Target, the arsenical resistance operon repressor ArsD of Escherichia coli: MKMLTVFDPAMCCSTGVCGSDVDQVLVNFSADVQWLKGRGVQIERYNLAHEPMSFVENEKAKAFLEASGAEGLPLLLLDGETVMAGRYPKRAELARWFGIPLEKVGLASTSCCGGKTSCC

Starting design, a nanobody: DVQLVESGGGLVQAGGSLRLSCAASGFTSGVIGMYWGRQAPGKGREWVSGIIVETGSTYYADSVKGRFTISRDNAKNTLYLQMNNLKPEDTALYYCARLALGSSELFYWGQGTQVTVSS

The predicted pose of the binder on its target:
């Protein structure tokens, strides 16, 4: 199974809920991370506020910070190769990276038929 | 060359307070964050607090949240750590660190200042 490495911007926690503040994008991504972990996907996340050493120890993260600064985060690596920067992936993107069918996530859009009037 | 010089450590009784300073000397550009860490005898290094320069946002380890306050004087390029309600388990060598772009070493550490909290 491929490994996902996430270099997060500085934050108090990875869940998107920090005291009274809620960041819905982080909440959704954290839920998607748990969904992937339930499927045995190996995921590592590093927080610029807590783990600056991890950013300099990874050559891709180090080069990214040098080129883009902290404003360019998050940085996502799939098996050590950059697949996304500057935003978090949606569940469909994650499913594609790991070869997980979208119908397992509750979407049945693929059931439409070409010539039948009873299709969605 | 860039240097980080910590000061303000010492011996204090439990419940007391100390204020640590970290003075950066030499010109530095591209500073992303400044940090406090500590290392107690026989233990690994522990991250304590950080501040992100661009936003001014501050972050704390759970063990010090509510007792320690990090701040930075942008004009003097000086980092502070106000430590209140000190406990014996806070005894450690406290060092500051800086994450910056455009230098031969992206992450720099100071030499540290000793804090000893007696029971």
């Amino acid at each position: 199974m491929k490994m996902l490495t996430v270099f997060d911007p500085a934050m108090c926690c990875s869940t998107g809920v920090c005291g009274s503040d809620v960041d819905q994008v982080l909440v959704n991504f954290s839920a998607d991370v748990q969904w992937l972990k339930g499927r045995g996907v190996q995921i590592e996340r590093y927080n610029l506020a807590h783990e600056p050493m991890s950013f300099v120890e990874n050559e891709k993260a180090k080069a990214f910070l040098e080129a883009s600064g902290a404003e360019g985060l998050p940085l996502l690596l799939l098996d050590g190769e950059t697949v996304m920067a500057g935003r978090y992936p949606k569940r469909a993107e994650l499913a594609r990276w790991f070869g997980i069918p979208l119908e397992k996530v509750g979407l049945a859009s693929t059931s439409c038929c070409g010539g039948k009037t009873s299709c969605c | 060359d860039v240097q980080l010089v910590e000061s303000g450590g010492g011996l204090v009784q439990a419940g007391g307070s100390l204020r640590l300073s970290c003075a950066a000397s030499g010109f530095t550009s591209g500073v992303i964050g400044m940090y406090w860490g500590r290392q107690a005898p026989g233990k690994g290094r522990e991250w304590v607090s950080g501040i992100i320069v661009e936003t001014g946002s501050t972050y704390y380890a759970d063990s010090v949240k509510g007792r320690f306050t990090i701040s930075r004087d942008n004009a003097k390029n000086t980092l502070y750590l106000q430590m209140n309600n000190l406990k014996p388990e806070d005894t450690a060598l406290y060092y500051c660190a800086r994450l910056a772009l455009g230098s031969s070493e992206l992450f720099y550490w100071g030499q540290g200042t000793q804090v000893t909290v007696s029971s």

The site on ArsD combines loop residues (A10 to C12, L48 to H50) with a helical surface where nonpolar P52, M53, V56, L65 and A70 lie alongside charged K62, E66 and E71. Numbering is sequential along each chain. Binder Y35 (CDR1), W47 (framework) and Y59 (CDR2) hydrogen-bond to the backbone of target L48, A49 and A10, respectively, while CDR3 covers the helices. All structures and binding changes are computed, and none is measured experimentally.

Variant 1, Y59V, is predicted to be deleterious. Besides making its hydrogen bond, binder Y59 rests against target A10, M11, C12 and A49. Valine has neither the hydroxyl nor the reach of the ring, which may explain why the nanobody can no longer be placed reliably. The starting design stays.

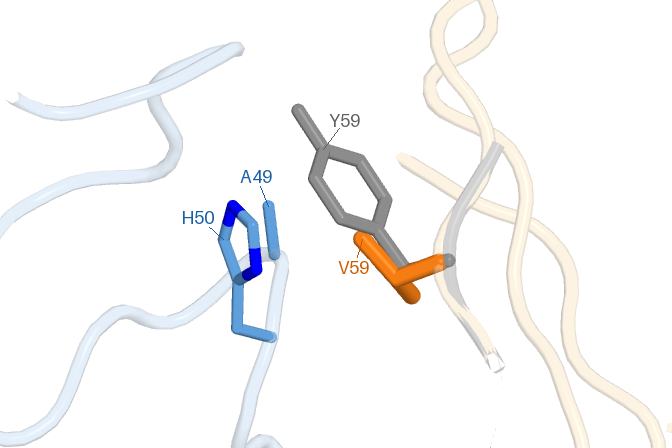
Y59V near target A49 and H50, with the old binder laid onto the new pose, the old side chain gray, the new one orange and target residues blue. The close-ups each come from a single predicted structure, whose polar contacts are dashed; the discussion ignores those that don't recur across predictions.

For variant 2, A100L+L101V+L106V+F107L, the prediction is neutral. Among these CDR3 positions, 101 trades target L65 for E66, 106 loses target E66, 107 loses target V56, and 100 has no steady contact either way. Elsewhere, binder I32, I52 and E54 gain contacts with target L65, L48 and A70, respectively, perhaps offsetting the smaller side chains. The swaps are not kept.

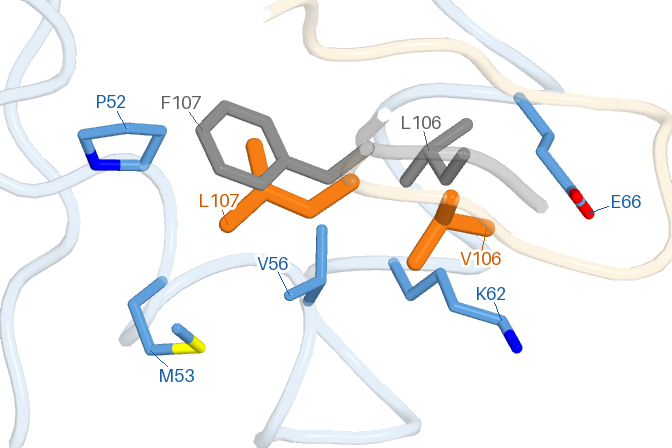
F107L and L106V beside target P52, M53, V56, K62 and E66.

Variant 3, L99M+F107T, is predicted to be neutral. In CDR3, methionine keeps the leucine's contact with target L48 and adds P52. Threonine retains only target M53, whereas phenylalanine also covers P52 and V56. Gain and loss may cancel, and the starting design is retained.

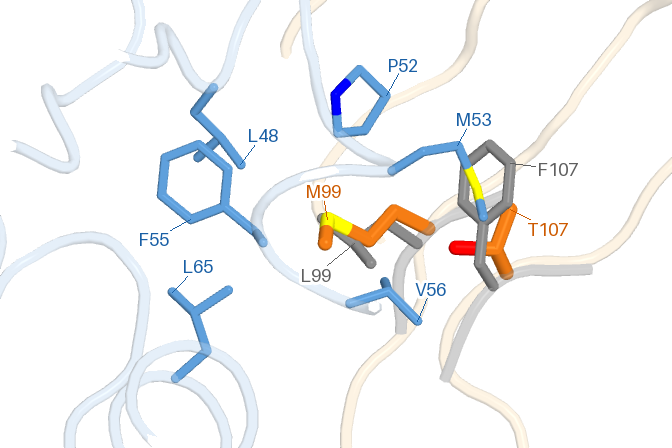
L99M+F107T among target L48, P52, M53, F55, V56 and L65.

Variant 4 combines Y35I+I52W+L99A+L101W and has a deleterious predicted effect. The original residues contact target L48, A49 and P52 (from Y35), A10 (from I52), L48 (from L99) and L65 (from L101). No dependable binding mode emerges. Removing a hydrogen bond while adding two bulky rings could spoil the fit, but no single swap can be blamed, and all are discarded.

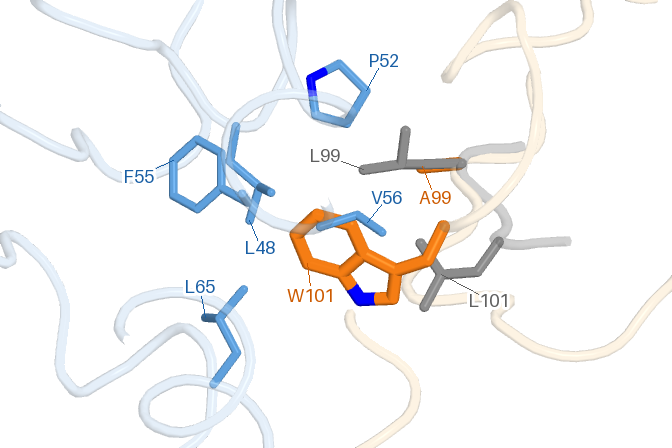
L101W and L99A near target L48, P52, F55, V56 and L65, with the old binder laid onto the new pose.

Variant 5, L106Y+F107D, is predicted to be deleterious and is dropped. The original pair spans target P52, M53, V56, K62 and E66, whereas the variant's placement is uncertain. Burying aspartate against the nonpolar part of this surface is plausibly costly, though the larger tyrosine may contribute.

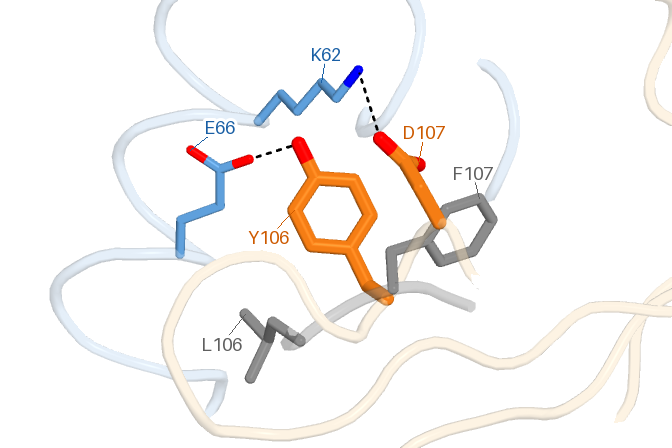
L106Y+F107D near target K62 and E66, with the old binder superimposed on the new pose.

With S29G+F107L, variant 6 is predicted to be neutral. Leucine preserves the contacts with target P52, M53 and V56, suggesting that this patch does not require an aromatic ring. CDR1 position 29 has no steady contact before or after. Binder L106 gains target L65, while binder Y59 exchanges its packing on target A10 to C12 for H50. Neither swap is adopted here.

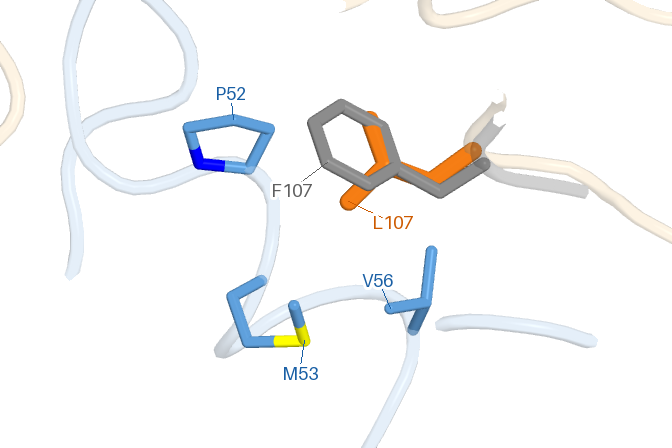
F107L against target P52, M53 and V56.

Variant 7, Y59V+L106H, gives a neutral prediction. Valine still lies against target A10 to C12, without the hydrogen bond or the A49 contact, and histidine keeps only target V56. The nanobody shifts, gaining hydrogen bonds from its W47 and E54 to the backbone of target H50 and A70 while losing several helix contacts. This rearrangement may explain why Y59V is tolerated here but not alone. The starting design remains the best design so far.

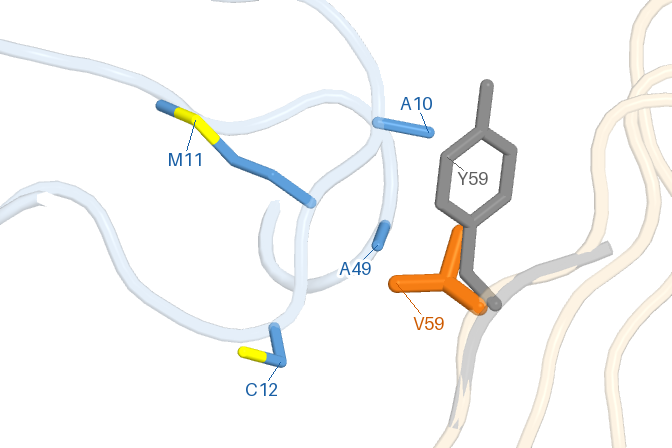
Y59V beside target A10, M11, C12 and A49, with the old binder laid onto the new pose.

Variant 8, I32L+L101Y, is predicted to be deleterious. Beforehand, binder I32 in CDR1 only grazes target L48 and A70, and binder L101 leans on target L65. Afterwards, the complex has no trustworthy arrangement. Crowding by tyrosine or the altered branching at 32 could be responsible, and both swaps are rejected.

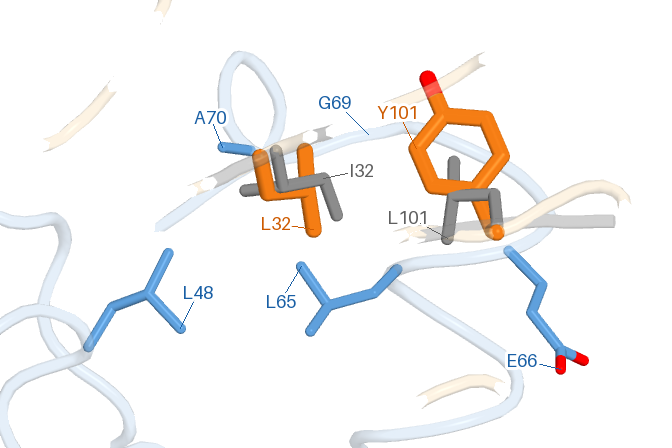
I32L+L101Y near target L48, L65, E66, G69 and A70.

Variant 9, I52M, is predicted to be beneficial and becomes the best design so far. This CDR2 residue touches target A10 both before and after, so the contacts alone do not explain the gain. The flexible, unbranched methionine may settle more comfortably against the loop.

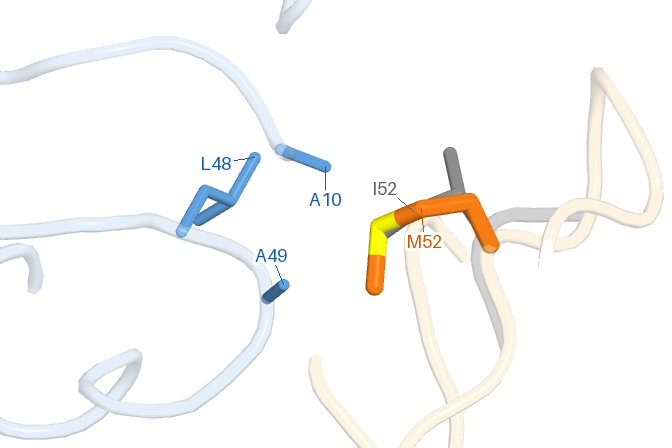
I52M beside target A10, L48 and A49.

In variant 10, M52W, the predicted effect is deleterious. Methionine's contact with target A10 gives way to a poorly defined complex. Since isoleucine is accommodated and methionine preferred, the space probably suits a medium-sized nonpolar chain better than a large rigid ring. Binder M52 stays.

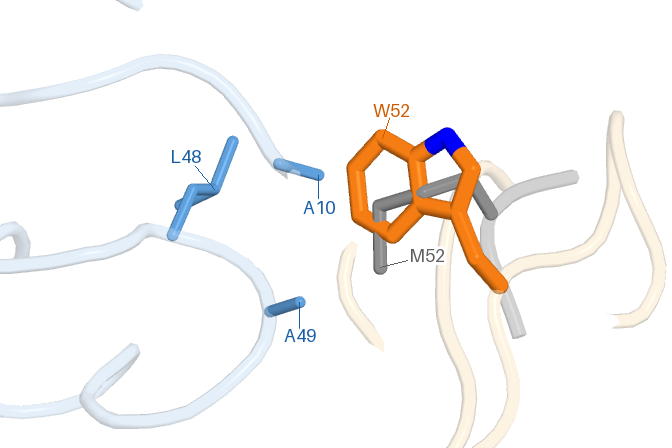
M52W beside target A10, L48 and A49.

Variant 11, V31A+I32L+M52I+F107L, is predicted to be strongly deleterious and is discarded. It gives up the favored methionine at target A10, and its new contacts cannot be assigned reliably. I32L, near target L48 and A70, also appears in variant 8 and may add to the cost, though neither variant isolates it. Binder V31 has no steady contact to lose, and F107L is tolerated in earlier combinations.

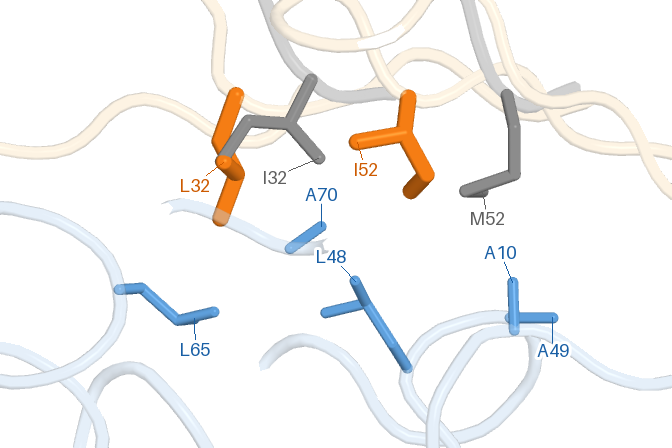
M52I and I32L near target A10, L48, A49, L65 and A70.

For variant 12, V31I+L101T+S104P+F107L, the prediction is beneficial. Binder L107 maintains packing on target P52, M53 and V56, while T101 only brushes target L65 and E66 in place of leucine's firmer contact with L65. Binder positions 31 and 104 make no steady contact. Proline might stiffen CDR3, but the contacts do not account for the gain, and no swap is isolated. All four join M52 in the best design so far.

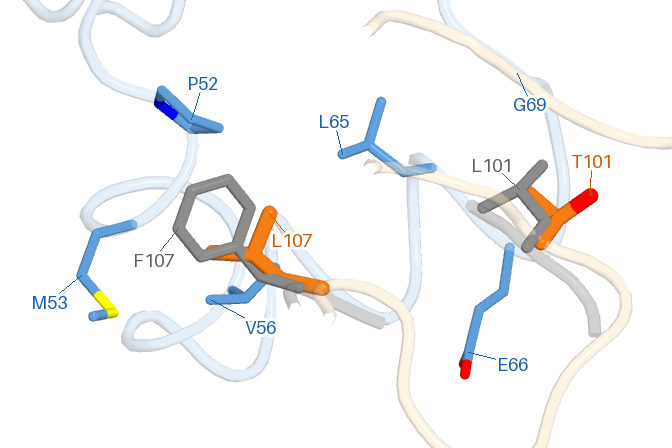
F107L and L101T with target P52, M53, V56, L65, E66 and G69.

Variant 13, G30T+M34L+V53A+E54S, is predicted to be slightly beneficial. Binder E54 in CDR2 sits close to the likewise negative target E71, which the uncharged serine touches only lightly. Relief of repulsion is a plausible reason, although the other three swaps, in CDR1 and CDR2 without steady target contacts, could act indirectly. The whole set is carried forward.

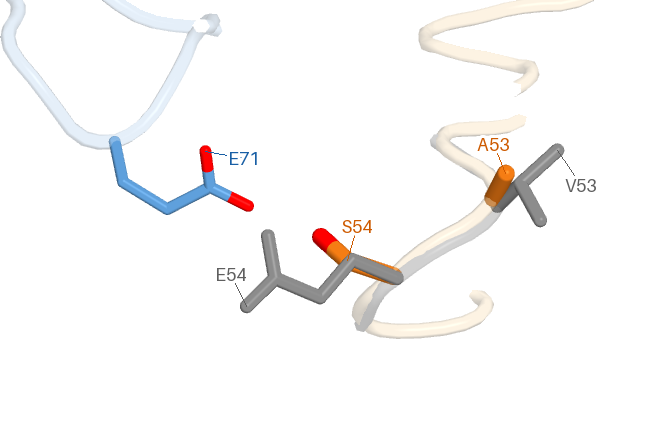
E54S and V53A with target E71.

Variant 14, S29G+S103L, is predicted to be beneficial, and both swaps are kept. Neither position 29 in CDR1 nor 103 in CDR3 steadily touches the target before or after, so the contacts leave this result unexplained. An effect on loop shape is possible.

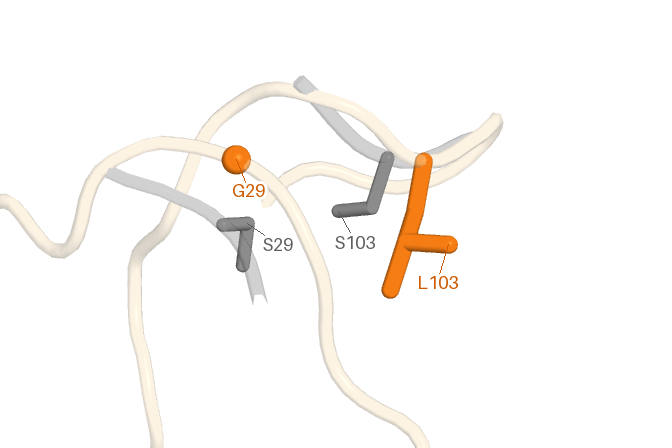
S29G+S103L, with no target residue close enough to be drawn.

Variant 14 is the best design overall: DVQLVESGGGLVQAGGSLRLSCAASGFTGTIIGLYWGRQAPGKGREWVSGIMASTGSTYYADSVKGRFTISRDNAKNTLYLQMNNLKPEDTALYYCARLATGLPELLYWGQGTQVTVSS

It carries S29G+G30T+V31I+M34L+I52M+V53A+E54S+L101T+S103L+S104P+F107L. Its predicted improvement over the start is large, and its interface is modelled with moderate confidence.

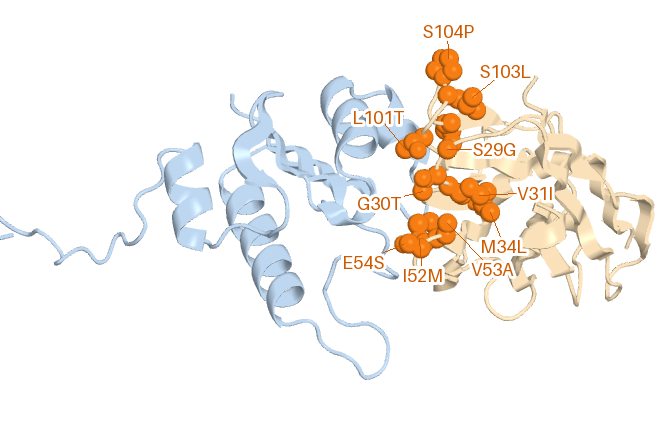
The final complex, with the target pale blue, the binder pale orange and side chains that differ from the start as orange spheres.

Against ArsD, the predictions favor nonpolar packing supported by hydrogen bonds to the target backbone. At the target loops, they favor aromatic binder Y35 and W47 bonding to target L48 and A49, Y59 lying over target A10 to C12, and a flexible M52 against target A10 and L48. At the helices, they favor binder L106 across target V56, K62, L65 and E66, L107 on target P52, M53 and V56, and framework W109 on target M53. A small uncharged residue at binder 54 appears to suit target E71, and swaps away from the contact surface can also help. The predictions disfavor tryptophan at binder 52 and Y59V on its own. On weaker evidence from combined swaps, they also argue against I32L, losing Y35, large aromatics at 101, and L106Y+F107D.